# Reshaping a minibinder against an RNA 2',3'-cyclic phosphodiesterase

The surface in question ran from a helix rich in glutamate, lysine and isoleucine, across a mixed polar and hydrophobic patch, to a region lined with arginines, histidines and aromatic rings. It belonged to an RNA 2',3'-cyclic phosphodiesterase from Saccharibacillus, and a 77-residue minibinder with two helices and four strands covered it.

The target, possibly one domain of the protein: MENERDLLEKSPVRPGDASGEPGEEGEKIEKIEKIEKIEQAKESESGEEAETIEESRPRIFVAVPIGEPAAETLFDWAVSTYGAGRFRRWTDVRDYHLTLKFLGDVESGNIAAIEAALREGFARETPFALHLQGAGTFGLPEAPRVLFAEPTEGSGALGRLAAAAEAALAPLGFAPEKRSFRAHLTLARKYAPGQDNFEPSRLRTAPAVPAGTVDRAVLYRTRMHRRPMYERIAEFPLGGR

The starting binder: MSIEERLEELAKKVKKKFPNALLSIYGKDTSENIGYLEIYLKKGSYMIYIKNNKIQLFELESDEDIIEEIEKEYYEQ

In silico complex, binder last:
């Protein structure tokens, strides 16, 4: 009699064990707790106040933006192909671009002159169709520092835009780049240590993606600790047809 | 529940735990049920990544380290 009461009291199966998805909610909480643990370990270093040098000397570059449909297609391909853990940094799809010229840290008082020069220089350039076709890497073949998509347009128009930026900015003290221009769209950076070697054969699976008409260049400011990281300071419509 | 709704719920929990976190969300129905929440704290940067029903955590590179790589990338071309 006592054993039967003990068995009956120990036997009930509760619907809560079968109905909930505590695995997903539990995993979310576990991930957040892990972040907290890592952050607490780092707190032993003093929390120093960051100096605000960025406001007096903004870091800027001029580029061609890549629209959302092409950006999302390439991001989804790259993450599905290689996995989110294979690179330490993924470019935000809203930040996808083709750099024409990097200006570095400039005095904020010089930005108006830079905008005026670029507006005049780009006004002479003709809009063109752009595709992204192919992918590659920079850095060590087994552990690349950059994963990128390759632009194609068939006319040399991207090179002409880069040359127009160089010509517009040279009188303002921005020395022309000596190396040949090579446009690329950075998807990810810093192959993660402790992973298997990078598999370059998978680059062949990159989709061919129409990127629309390039009808403007954009002056961007890097805003550290913001997402998206690149703020559009000015836009420069391309001129003729 | 859409991937975007799942990520927004996660973001609320993160913000409750880390009120000063800077958050970035990606997830759309047109992707392969892939989404992520990027979490930027003073001492580190993180991604909580969702694919199907699996949830993973990755540590990201800091903005400071990436800014140096961007400059090298341009000039090494």
């Amino acid at each position: 009699m006592e054993n039967e009461r003990d068995l009956l009291e120990k036997s009930p199966v509760r619907p809560g064990d079968a109905s909930g998805e505590p695995g997903e909610e539990g995993e979310k909480i576990e991930k957040i707790e892990k972040i907290e643990k890592i952050e607490q370990a780092k707190e032993s270093e003093s929390g120093e106040e960051a100096e605000t040098i960025e406001e007096s000397r903004p870091r800027i570059f001029v580029a061609v933006p890549i629209g959302e449909p092409a950006a999302e297609t390439l991001f989804d391909w790259a993450v599905s192909t290689y996995g989110a853990g294979r690179f330490r940094r993924w470019t935000d799809v809203r930040d996808y671009h083709l750099t024409l010229k990097f200006l570095g840290d400039v005095e904020s008082g010089n930005i108006a002159a830079i905008e005026a020069a670029l507006r005049e220089g780009f006004a002479r350039e003709t809009p063109f169709a752009l595709h992204l076709q192919g992918a590659g890497t920079f850095g060590l073949p087994e552990a690349p520092r950059v994963l990128f998509a390759e632009p194609t347009e068939g006319s040399g128009a991207l090179g002409r835009l880069a040359a127009a930026a160089e010509a517009a900015l040279a009188p303002l003290g921005f020395a022309p780049e000596k190396r040949s221009f090579r446009a690329h769209l950075t998807l990810a950076r810093k192959y993660a240590p402790g992973q298997d070697n990078f598999e370059p054969s998978r680059l062949r699976t990159a989709p061919a993606v129409p990127a629309g008409t390039v009808d403007r260049a954009v002056l961007y400011r890097t805003r550290m600790h913001r997402r998206p990281m690149y703020e559009r300071i000015a836009e420069f419509p391309l001129g003729g047809r | 529940m859409s991937i975007e709704e799942r990520l927004e719920e996660l973001a609320k929990k993160v913000k409750k735990k880390f009120p000063n976190a800077l958050l970035s969300i990606y997830g759309k129905d047109t992707s392969e049920n892939i989404g992520y929440l990027e979490i930027y704290l003073k001492k580190g940067s993180y991604m909580i990544y969702i694919k199907n029903n699996k949830i993973q955590l990755f540590e990201l590179e800091s903005d400071e380290d990436i800014i140096e790589e961007i400059e090298k990338e341009y000039y090494e071309q």

Every structure and every change in binding described here was computed, and none was measured. At each step, a script made one or two swaps in the working design, the best binder up to that point.

## E61Y/E69D

E61Y/E69D was predicted to impair binding. The binder's loop residue Glu61 had formed salt bridges with target Arg88 and Lys190, and Glu69, in the second helix, had paired with target Arg145. Tyrosine merely rested against Arg88, the shorter aspartate found no steady partner, and the binder shifted. Lost charge pairing was a likely cause, though neither swap could be blamed alone.

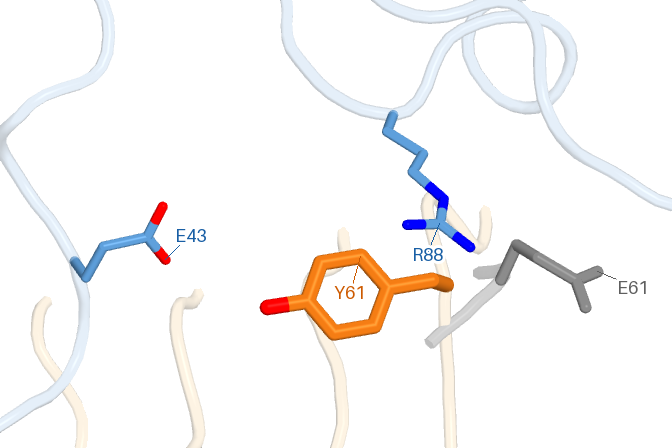
E61Y near target Glu43 and Arg88, with the old side chain gray, the new one orange and target residues blue. Dashes in these pictures mark polar contacts in a single prediction; some don't hold up in repeat predictions, and the text doesn't count them.

## L60K

L60K was expected to be a much weaker binder. The binder's loop residue Leu60 had only grazed target Arg88, yet with lysine there, no reliable complex emerged. A positive charge beside that arginine may have been unwelcome.

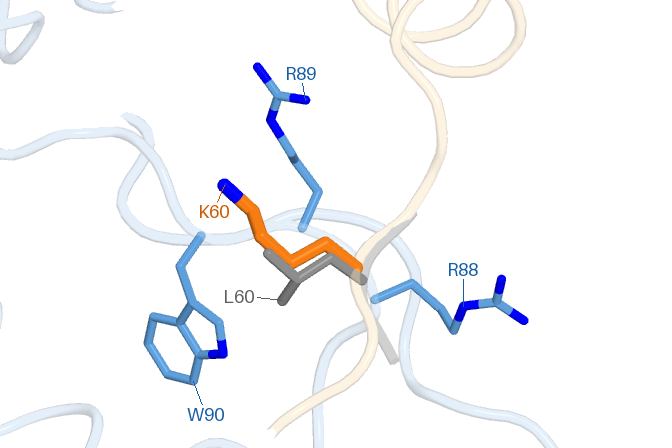
L60K with target Arg88, Arg89 and Trp90.

## F18P

F18P underperformed badly in silico. Phe18, in the loop after the binder's first helix, had lain against target Ile35 and Glu36. Proline removed that broad ring and constrained the backbone, either of which might explain why the variant could not be placed with confidence.

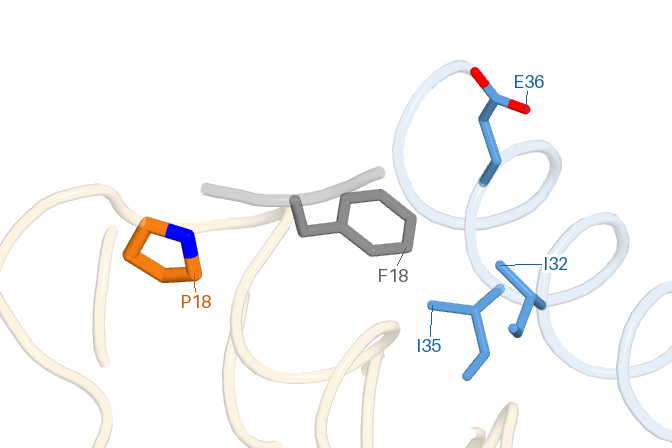
F18P beside target Ile32, Ile35 and Glu36.

## F18Y

F18Y was computed to be strongly unfavorable. Tyrosine added just a hydroxyl to the ring that had met target Ile35 and Glu36, yet the binding mode became uncertain. The site apparently wanted phenylalanine's particular shape and nonpolar tip.

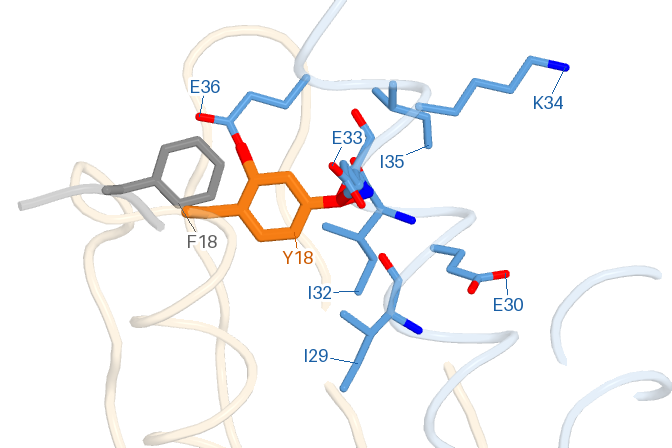
F18Y along the target stretch from Ile29 to Glu36.

## D63E

D63E was predicted to impair binding severely. From the binder's second helix, Asp63 had bridged target Arg89 and Arg227, touched Met224 and hydrogen-bonded to the backbone of His225. Glutamate kept the charge but gave no trustworthy pose, suggesting that this network needed a short side chain.

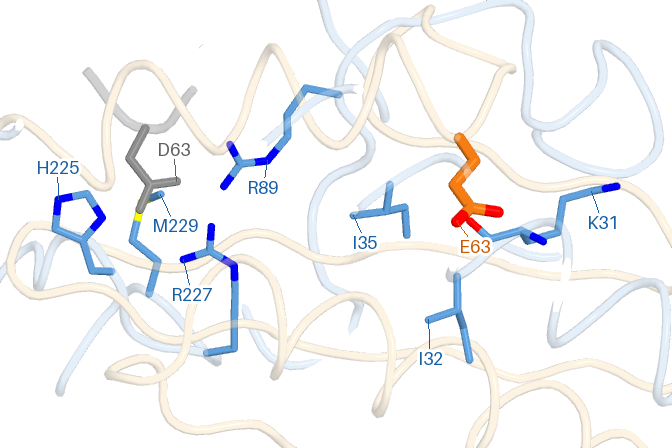
D63E with target residues including Arg89, His225 and Arg227.

## K28E/E69W

K28E/E69W underperformed by a wide margin in silico. Lys28, on the binder's first strand, had paired with target Glu72, and binder Glu69 with target Arg145. One swap set acid against acid and the other replaced a charge with a bulky ring. No dependable arrangement remained to separate their effects.

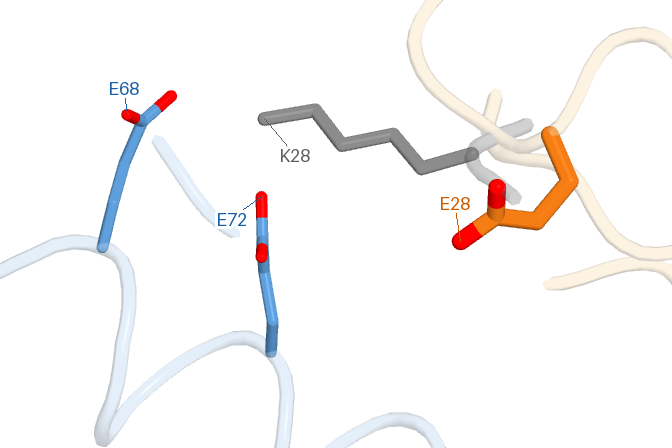
K28E near target Glu68 and Glu72.

## L41K

L41K was expected to be a far weaker binder. The binder's loop residue Leu41 had leaned on target Glu39. Lysine might have paired with that acid, but the model found no convincing complex, and the old contact did not explain why.

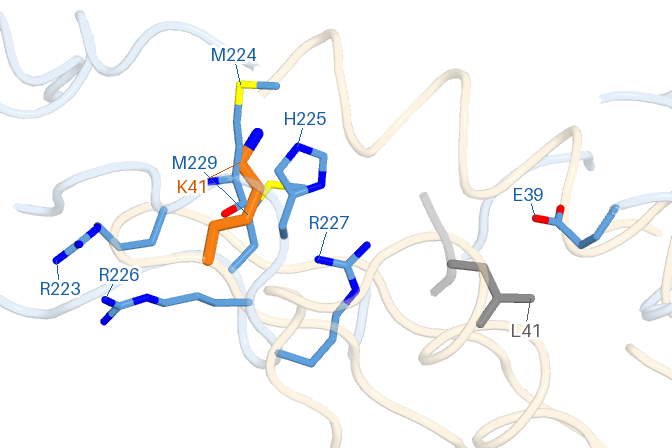
L41K with target Glu39 and residues including His225, Arg226 and Arg227.

## E73I/E76S

E73I/E76S was computed to be highly unfavorable. In the binder's second helix, Glu73 had hydrogen-bonded to target His184 and Thr186 and paired with Arg189, whereas Glu76 had only brushed target Arg179. The variant had no well-defined placement. Isoleucine's inability to make those polar bonds seemed the likelier cause, although the swaps were not tested apart.

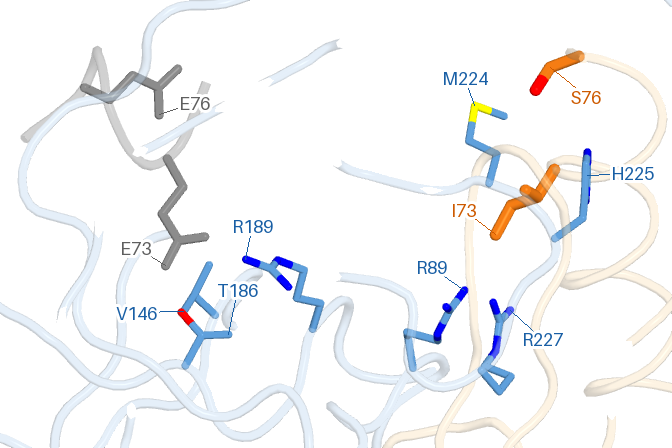
E73I/E76S with target residues including Val146, Thr186 and Arg189.

## Y49F/I70Q

Y49F/I70Q was predicted to improve binding greatly. On the binder's third strand, phenylalanine kept tyrosine's contacts with target Val79 and Ala84, shedding a hydroxyl beside two nonpolar residues. In the second helix, Ile70 had rested on target Arg189, while Gln70 met target Tyr230 and hydrogen-bonded to it. Binder Ile67 also reached target Met229. Either swap could have driven the gain, and both entered the working design.

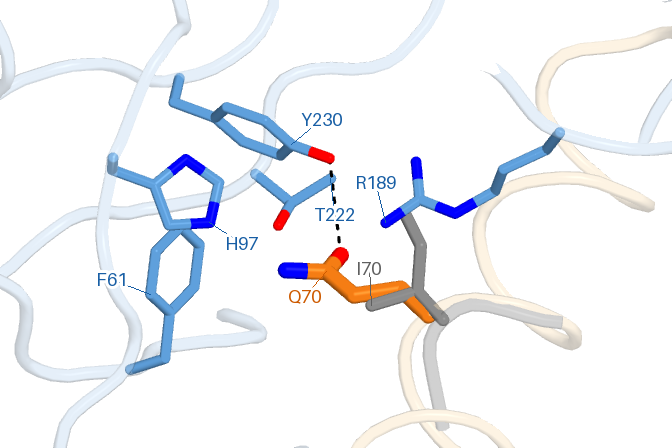
I70Q among target Phe61, His97, Arg189, Thr222 and Tyr230.

## E38D/E59M

E38D/E59M fell far short of the working design in silico. On the binder's second and fourth strands, Glu38 and Glu59 had formed salt bridges with target Arg227 and Lys42, respectively. In a shifted pose, Asp38 paired with target Arg145 and Lys190, and Met59 touched target Leu8 and Ile38. These new contacts apparently could not make up for the old ones lost.

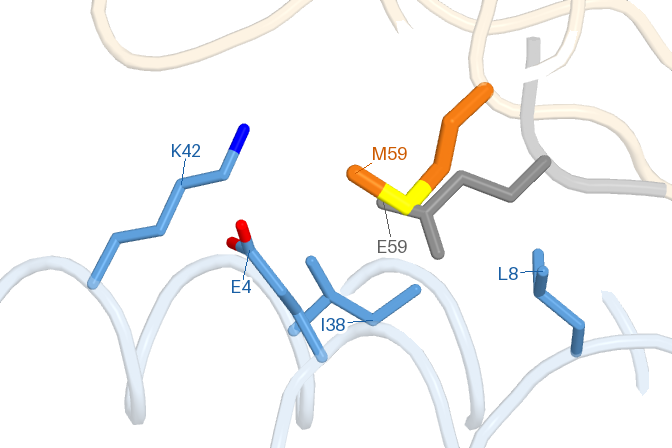
E59M with target Glu4, Leu8, Ile38 and Lys42.

## L57I

L57I was computed to be unfavorable. Leu57, on the binder's fourth strand, had nestled against target Lys31, Lys34 and Ile35. Isoleucine kept Lys31 and Ile35 but lost Lys34, perhaps because branching nearer the backbone altered its reach.

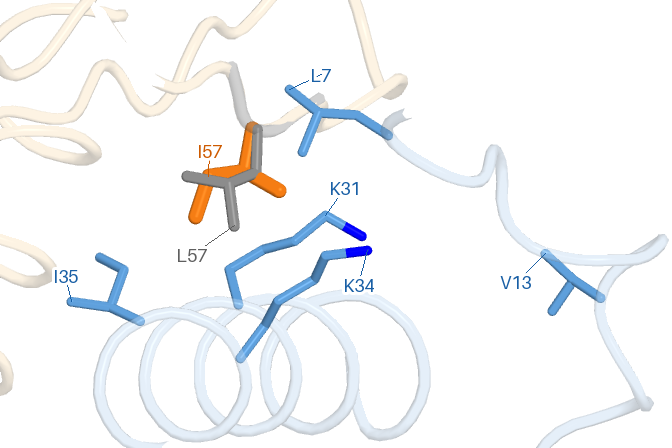
L57I with target residues including Lys31, Lys34 and Ile35.

## F18I/D65E

F18I/D65E was expected to be a much weaker binder. The pose moved, and binder Ile18 met target Ile32 and Glu33 in place of Ile35 and Glu36. In the binder's second helix, Asp65 had skimmed target Lys190, and Glu65 held no lasting contact. The result fitted a need for phenylalanine at position 18, though the second swap clouded that reading.

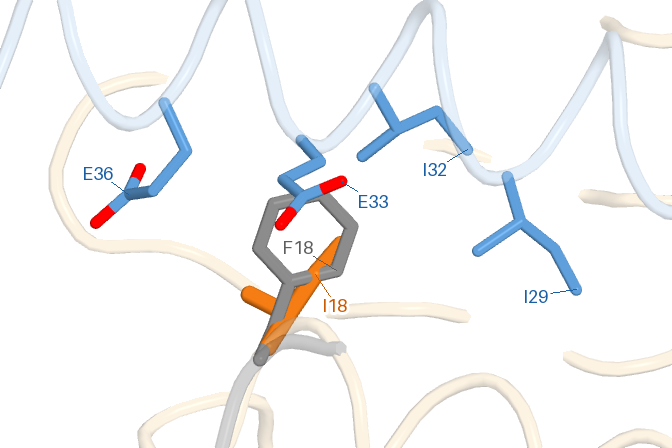
F18I beside target Ile29, Ile32, Glu33 and Glu36.

## Q56E

Q56E outperformed the working design in silico and was carried forward. On the binder's fourth strand, glutamate made only glancing contact with target Lys31, as glutamine had. Elsewhere, binder Lys28 gained a salt bridge to target Asp76. A negative charge near Lys31 may have helped, but the direct contacts offered little explanation.

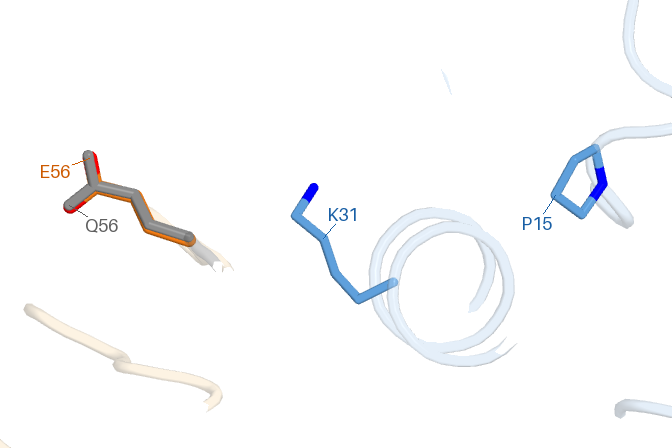
Q56E near target Pro15 and Lys31.

## Y40I

Y40I was predicted to improve binding, and it was kept. Tyr40, on the binder's second strand, had lain against target Arg227 and hydrogen-bonded to it. Isoleucine touched target His225 instead, while binder Glu38 added close packing to its salt bridge with Arg227. The smaller side chain may have let those neighbors settle together, outweighing the lost hydrogen bond.

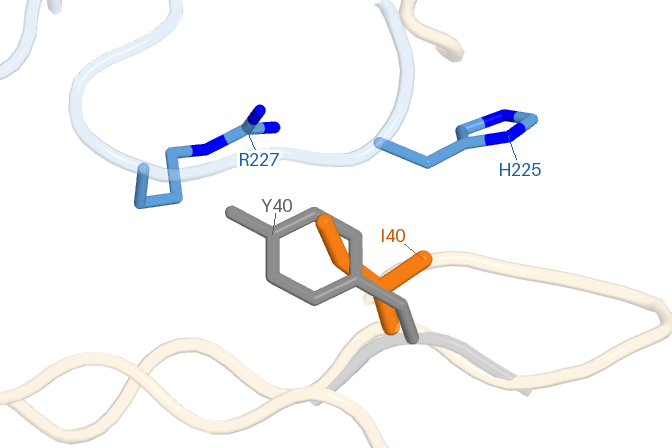
Y40I with target His225 and Arg227.

## D63Y/I67E

D63Y/I67E was computed to be strongly unfavorable. Binder Tyr63 still touched target Met224 and His225 but lost aspartate's salt bridges to Arg89 and Arg227. One helical turn along, Glu67 hydrogen-bonded to target Arg59 through a backbone contact but gave up isoleucine's packing on target Ile53, and the binder shifted. As with D63E, losing the short acid was a plausible cause, though here I67E might have shared the blame.

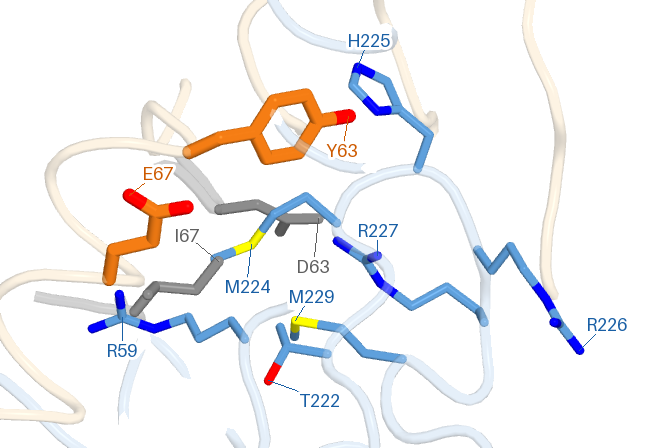
D63Y/I67E with target residues including Arg59, Met224, His225 and Arg227.

## The resulting design

The best design overall carried Y40I/Y49F/Q56E/I70Q. It was expected to be a much stronger binder than the start, and its interface was modelled with confidence.

Its sequence: MSIEERLEELAKKVKKKFPNALLSIYGKDTSENIGYLEIILKKGSYMIFIKNNKIELFELESDEDIIEEQEKEYYEQ

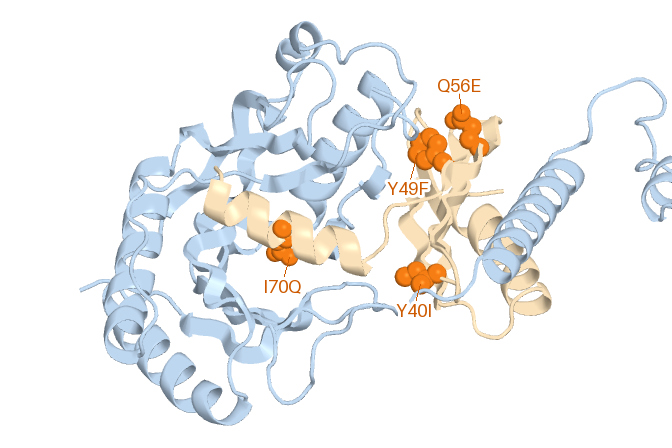
The whole final complex, with the target pale blue, the binder pale orange and side chains that differ from the start as orange spheres.

## What this target wants from a binder

Along the target's helix around Ile35, the predictions favored precisely shaped hydrophobic side chains, with Phe18 and Leu57 on the binder. On the arginine-rich side they favored acids of the right length, most clearly binder Asp63 between target Arg89 and Arg227. Binder Glu38, Glu61 and Glu73 also made salt bridges worth preserving, although the evidence came only from paired swaps.

The predicted gains came from a compact hydrophobe at binder position 40 beside target His225, an acid at 56 near target Lys31, and the combination of phenylalanine at 49 against target Val79 and Ala84 with glutamine at 70 bonding to target Tyr230.

The predictions argued against lysine in place of binder Leu41 or Leu60, and against trading the anchoring acids for uncharged residues. They also warned against trusting conservative swaps, since an extra hydroxyl at position 18, an extra methylene at 63 or a moved branch at 57 was each enough to weaken modelled binding.